Scientist: The target is a DUF5133 domain-containing protein from Streptomycetaceae: MPLIDFHVLRELVAEHDRLTDGLLLASGTPEWRRRLEDLQYTVCVYTGVRDPQQALSHARRLLADRARRAEA

The starting design is a 90-residue minibinder: DFEEMLYFIEEAMFFAEDAENNATESRMKHLVNFFDFFADNFFDFVEDLEENEDELSDEELELARYIIEQRDDIKAIRKKLRRRLRRLRQ

In silico complex, binder last:
């Protein structure tokens, strides 16, 4: 039974990568920080992992595993 | 898998309770979307348990009854989250 929504998870990780891109980053602004925190919360929700950094790592692992199965 | 379902029941309830005090519209939107996805899978899992009770061991029956008992709470939480999202969008 699939308990992970991979379409949403892929979008969340892509948005996280955009927000943390060093070339486009205006880090430290309240709006940027709020968006990042909301995104981190959302990744936690969709992975069931309460720590944001662990949730992001888990999300990347899940997406990589799914991509390997889709190409087989 | 009983262990995965038990794990996500607990985590889904945790995030729903946490959102009551601190949810922005963005967080509530994503939580509602996640909870709709989870609830649909949960209800399908419960239906399978109810249809196949005769095939479960005594230990599995105990876990199944606990999971089935969560059905009314899951329905109530989904309704509550949807209502809160509507209020945030007014």
């Amino acid at each position: 039974m699939p308990l992970i929504d991979f379409h949403v998870l892929r979008e969340l990780v892509a948005e996280h990568d955009r927000l943390t891109d060093g070339l486009l980053l205006a880090s430290g602004t309240p709006e940027w920080r709020r968006r990042l925190e909301d995104l981190q919360y959302t990744v936690c929700v969709y992975t069931g992992v309460r720590d944001p950094q662990q949730a992001l790592s888990h999300a990347r692992r899940l997406l990589a595993d799914r991509a390997r199965r889709a190409e087989a | 898998d009983f262990e995965e379902m038990l794990y996500f029941i607990e985590e889904a309830m945790f995030f729903a309770e946490d959102a009551e005090n601190n949810a922005t519209e963005s967080r509530m939107k994503h939580l509602v979307n996640f909870f709709d996805f989870f609830a649909d899978n949960f209800f399908d899992f419960v239906e399978d348990l109810e249809e196949n009770e005769d095939e479960l061991s005594d230990e599995e029956l105990e876990l199944a009854r606990y999971i089935i008992e969560q059905r009314d709470d899951i329905k109530a939480i989904r309704k509550k989250l949807r209502r809160r999202l509507r209020r945030l969008r007014q």

How does it sit on the target?

Colleague: The structures and binding effects are all computed, not measured, and could be mistaken. On binder helix 1, E4, M5 and F8 gather around target L3, in the N-terminal loop, while E11, F14 and F15 meet target R50 in another loop. Binder helix 2 runs along the helical target residues D38 to Y46, then reaches the target's N-terminus with F37 and N41.

Scientist: Is the F15A/H30R mutant a stronger binder than the starting design?

Colleague: Yes, it is predicted to be much stronger, and it becomes the incumbent. Alanine gives up F15's packing against target C44, V45 and R50, while R30 rests on target T42 as histidine did. Binder Y7 gains a hydrogen bond to the backbone of target T47, and F37 reaches target P2. The interface may settle differently, but neither substitution can be credited alone.

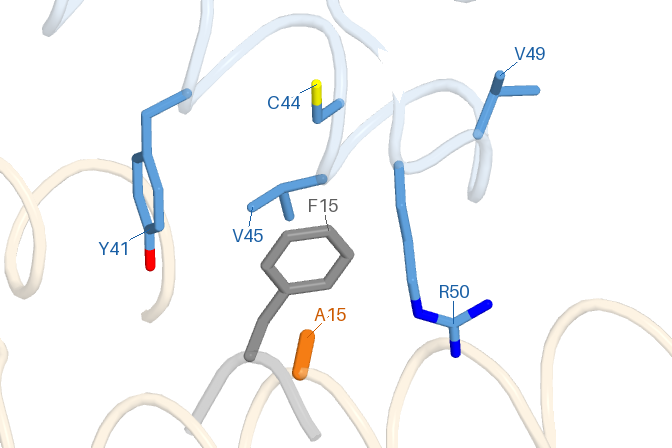
F15A is shown near target Y41, C44, V45 and R50, with the old side chain gray, the new one orange and target residues blue. In every panel, a dashed line is a polar contact in that particular model; the description keeps to bonds found in a majority of the models.

Scientist: Up, down or flat: how does Y7H/A15F/R30A affect binding?

Colleague: Up, by prediction, making this the incumbent. The restored F15 covers target Y41, C44 and V45, a plausible hydrophobic seat for a ring. H7 keeps tyrosine's hydrogen bond to the backbone of target G48, though not T47, and A30 still touches target T42. With phenylalanine back, the advantage over the start evidently does not require A15.

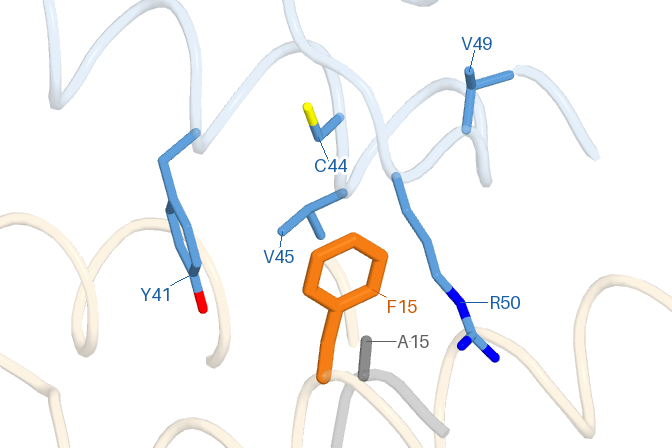
A15F is shown beside target Y41, C44, V45 and R50.

Scientist: Does F14Y/R27Q weaken binding?

Colleague: No, predicted binding looks unaffected, and the incumbent stays. Either ring at position 14 lies against target R50. On helix 2, Q27 replaces the salt bridge to target D38 with a hydrogen bond and still meets target Y41, suggesting that a neutral polar partner suffices.

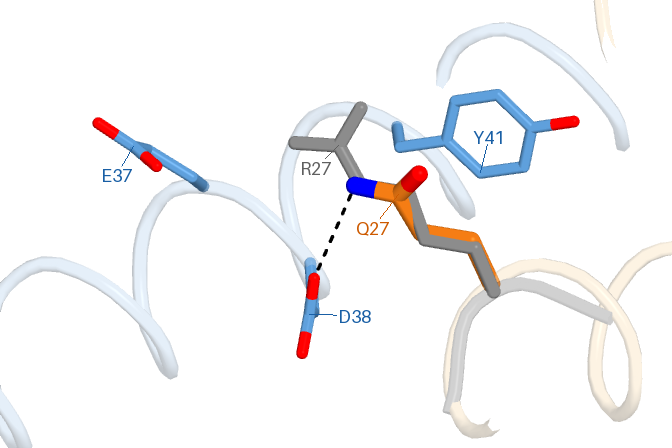
R27Q is shown with target E37, D38 and Y41.

Scientist: Is F15Y/N33W/F34L a stronger binder than the incumbent?

Colleague: No, it is predicted to be far weaker. The mutant cannot be placed reliably, so its contacts are unknown. Losing the F34 ring from target V45 and Y46 may matter, but so may the hydroxyl at 15 or the bulk at 33, which previously only grazed target Y46.

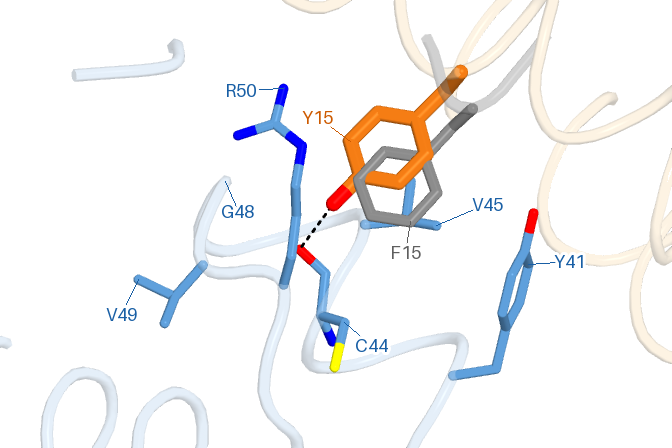
F15Y is shown with target Y41, C44, V45 and R50.

Scientist: Does A23I/F34W/L88M send binding up, down or leave it flat?

Colleague: Up in the predictions, and all three substitutions carry forward. W34 keeps phenylalanine's packing on target V45 and Y46 and the backbone hydrogen bond to Y46, and its larger ring may cover that patch better. That remains an inference, since loop residue I23 also begins to brush target Y41. Position 88, on helix 3, has no lasting target contact either way.

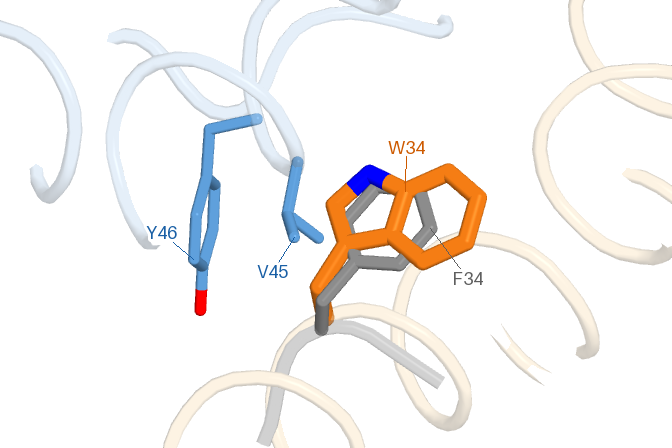
F34W is shown against target V45 and Y46.

Scientist: Does F14Y/L31A/N33D weaken binding?

Colleague: Yes, it is expected to. The substituted sites explain little: Y14 still meets target R50, and positions 31 and 33 stay marginal. Elsewhere, binder H7 loses its hydrogen bond to target G48, and F8 leaves target T47 and G48, so the cost may be indirect.

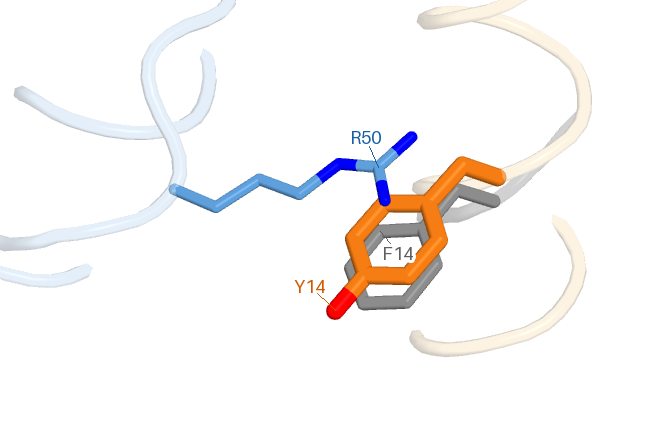
F14Y is shown next to target R50.

Scientist: Does F14Q/D18F/N41V bind more strongly than the incumbent?

Colleague: No, computed binding is far weaker, with no dependable arrangement to inspect. Glutamine removes the ring beside target R50, and phenylalanine adds bulk near target Y41. Valine's side chain cannot reproduce N41's hydrogen bond to the backbone of target P2. Any of these could contribute.

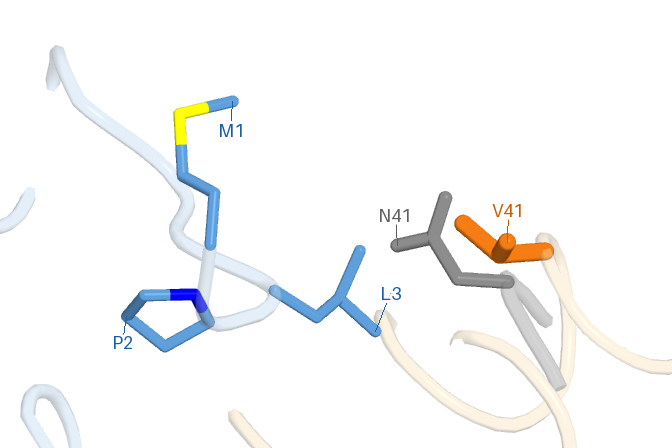
N41V is shown with target M1, P2 and L3.

Scientist: Up, down or flat for S26T/W34Y?

Colleague: Flat, as modelled, so neither is kept. T26 sits more closely against target D38 than serine does. Y34 preserves tryptophan's packing on target V45 and Y46 and the backbone hydrogen bond, suggesting that this patch accepts different aromatic rings.

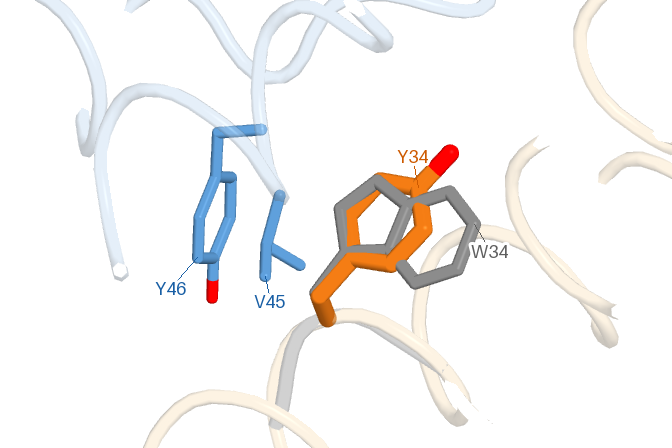
W34Y is shown beside target V45 and Y46.

Scientist: Does F8M/F37H weaken binding?

Colleague: Yes, the predicted loss is large. Binder F8 spans target L3, I4, T47 and G48, whereas methionine reaches only L3. Binder F37 covers target L3, I4 and D5, whereas the more polar histidine retains only I4. Both changes thin the cover over a hydrophobic stretch, which probably outweighs W34's new contacts there.

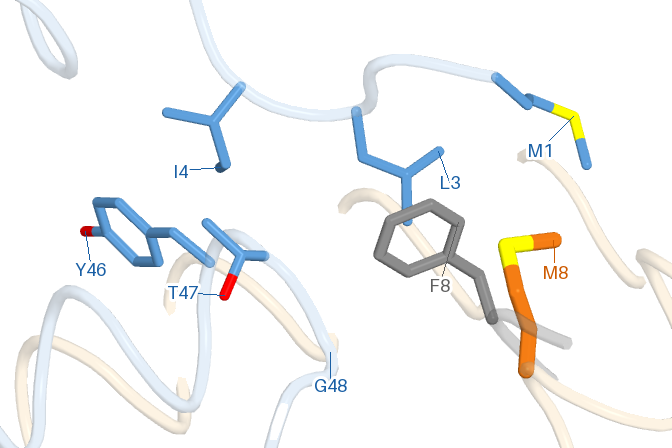
F8M is shown among target L3, I4, T47 and G48.

Scientist: Is E4R/H7M/N41H stronger than the incumbent?

Colleague: No, it is predicted to bind far more weakly. R4 largely withdraws from target L3, and M7 loses histidine's hydrogen bond to target G48. H41 lies against target M1 and L3 but lacks asparagine's bond to P2. Backbone groups in these target loops seem to favor well-placed polar partners.

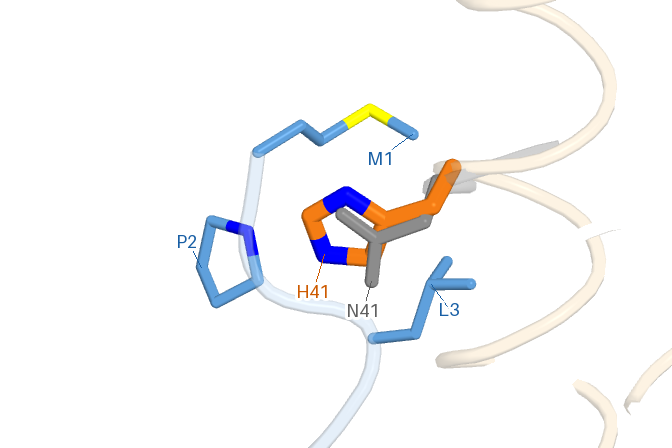
N41H is shown near target M1, P2 and L3.

Scientist: Which way does F8Q/F14W/N33S move binding, if at all?

Colleague: Down, by prediction. Q8 hydrogen-bonds to the backbone of target L3 but surrenders phenylalanine's broad packing, probably a poor exchange on a nonpolar surface. W14 still meets target R50, and S33 remains at the fringe of target Y46. Binder N41 also loses its bond to target P2.

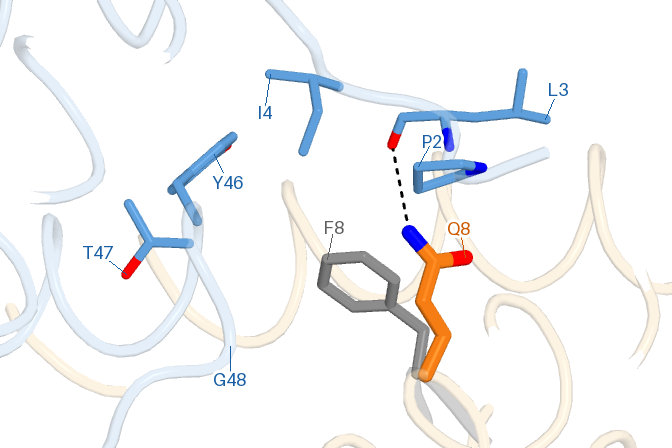
F8Q is shown with target L3, I4, T47 and G48.

Scientist: Does F8Y/F14A/I23V weaken binding?

Colleague: Yes, modelled binding falls steeply. Although aromatic, Y8 retains only target L3, perhaps because its hydroxyl fits poorly where phenylalanine sits. The smaller A14 scarcely reaches target R50, and V23 loses the light touch on target Y41, so the cost may be shared.

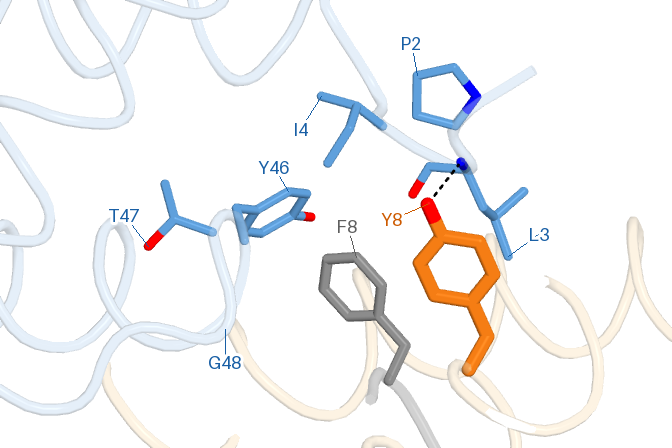
F8Y is shown beside target L3, I4, T47 and G48.

Scientist: Is F14L/A30G/N41L a stronger binder than the incumbent?

Colleague: No, it is expected to be much weaker. L41 trades the hydrogen bond to target P2 for packing on target M1 and L3. L14 and G30 only skim target R50 and T42, respectively, where their predecessors sit firmly. Glycine may also destabilize helix 2.

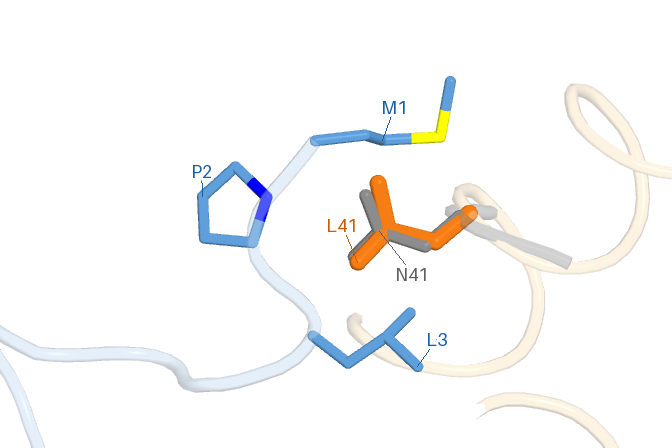
N41L is shown with target M1, P2 and L3.

Scientist: Up, down or flat: what does F8Y/R27Y do?

Colleague: Sharply down in the predictions, and the mutant's placement is too uncertain to read contacts from. Y27 cannot form arginine's salt bridge with target D38, but glutamine is tolerated there, so lost charge alone seems an unlikely cause. The bulk at 27 or the hydroxyl at 8 could be responsible.

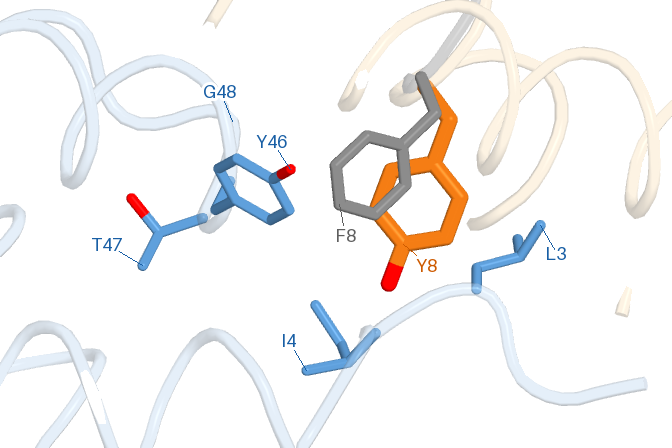
F8Y is shown with target L3, I4, T47 and G48, with the mutant laid onto the incumbent's pose.

Scientist: Does F14Y/S26A/R27Q weaken binding?

Colleague: No, computed binding is about the same, and the incumbent remains. Y14 keeps a ring against target R50, A26 moves into contact with target D38, and Q27 again exchanges the salt bridge for a hydrogen bond. Binder T24 also bonds to that aspartate, which may help compensate.

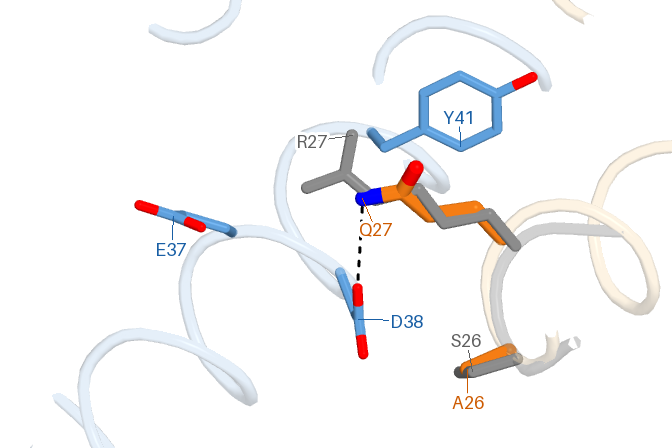
R27Q and S26A are shown near target E37, D38 and Y41.

Scientist: Does E4A/F8M/F14L bind more strongly than the incumbent?

Colleague: No, the prediction is weaker binding. A4 lets go of target L3, M8 keeps only that leucine from phenylalanine's partners, and L14 hardly meets target R50. Binder E11 also loses its salt bridge to R50, suggesting a looser hold along helix 1.

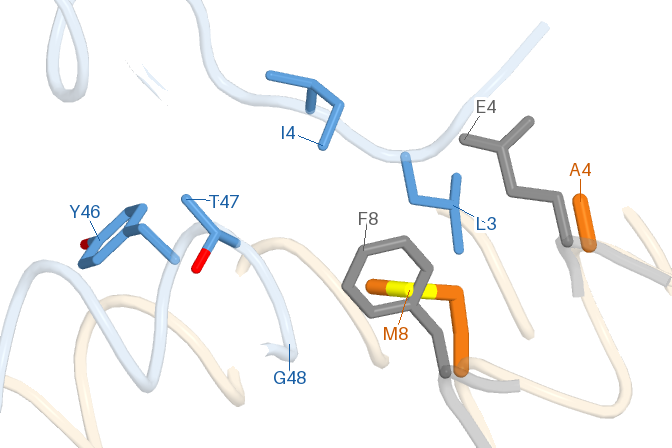
F8M and E4A are shown with target L3, I4, T47 and G48.

Scientist: Is binding up, down or flat with F15Y/L31F?

Colleague: Flat, by prediction, so the incumbent stands. Y15 keeps target Y41 and V45 but drops C44, while F31 turns leucine's glancing contact with target Y41 into packing. This patch appears to accommodate several arrangements of rings.

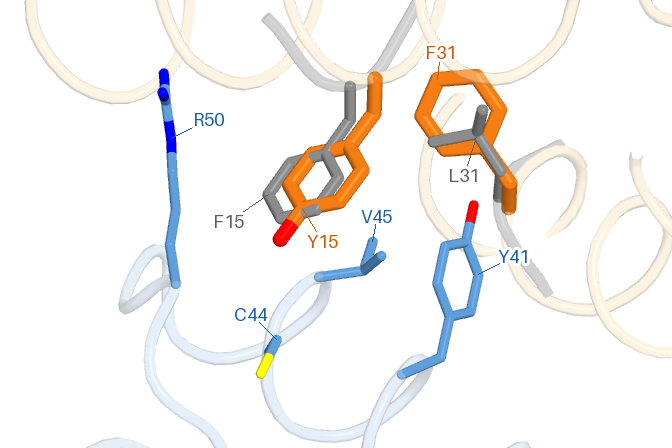
F15Y and L31F are shown beside target Y41, C44, V45 and R50.

Scientist: Does E11Y/F15I/D18M weaken binding?

Colleague: No, predicted binding looks unchanged, and the mutant is not adopted. Y11 gives up the salt bridge to target R50, packing against target P2 and G48 and bonding to the backbone of target V45. I15 loses most of the ring's contacts, while M18 settles onto target Y41. The binder shifts, so gains may offset losses in a different fit.

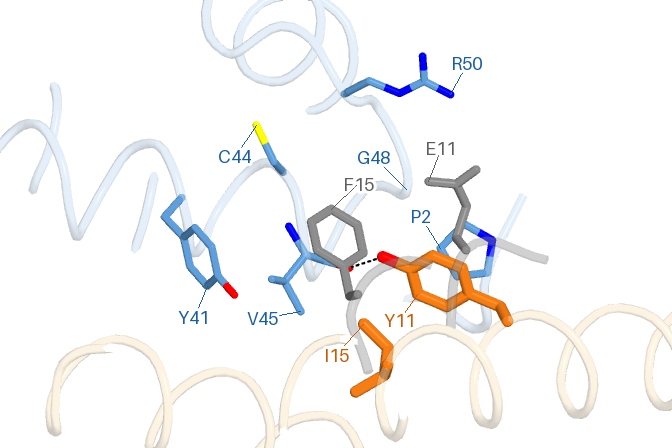
E11Y and F15I are shown with target P2, Y41, V45, G48 and R50.

Scientist: Which design is best overall?

Colleague: The Y7H/A23I/H30A/F34W/L88M mutant has a confidently modelled interface and is predicted to bind far better than the start: DFEEMLHFIEEAMFFAEDAENNITESRMKALVNWFDFFADNFFDFVEDLEENEDELSDEELELARYIIEQRDDIKAIRKKLRRRLRRMRQ

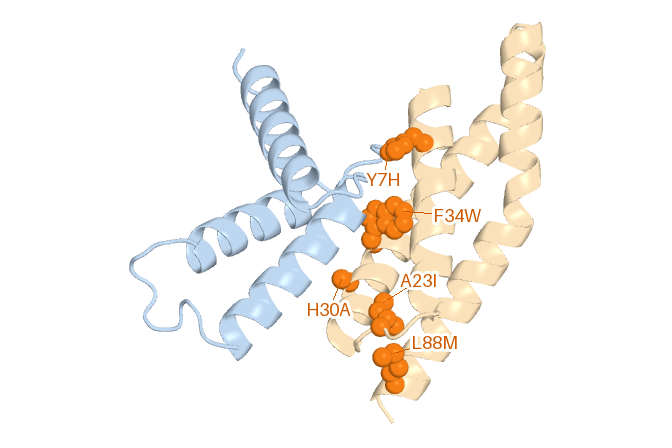
The final complex is shown with the target pale blue, the binder pale orange and side chains that differ from the start as orange spheres.

Scientist: What does this target want from a binder?

Colleague: The predictions favor hydrophobic rings over target L3 and I4, supplied by binder F8 and F37, and an aromatic residue such as tryptophan or tyrosine at 34 against target V45 and Y46. Around these, they favor hydrogen bonds from binder H7 and N41 to the target backbone at G48 and P2. Target R50 suits a ring at binder position 14, with E11 supplying a salt bridge in this pose. There is more freedom at binder position 15, arginine or glutamine serves at 27, and alanine suffices at 30.

The changes to avoid are replacing F8 or N41 and removing the ring at 14, since every such mutant is predicted to bind more weakly. Because the substitutions come in groups, these preferences are inferred from recurring patterns, with no single residue's effect established.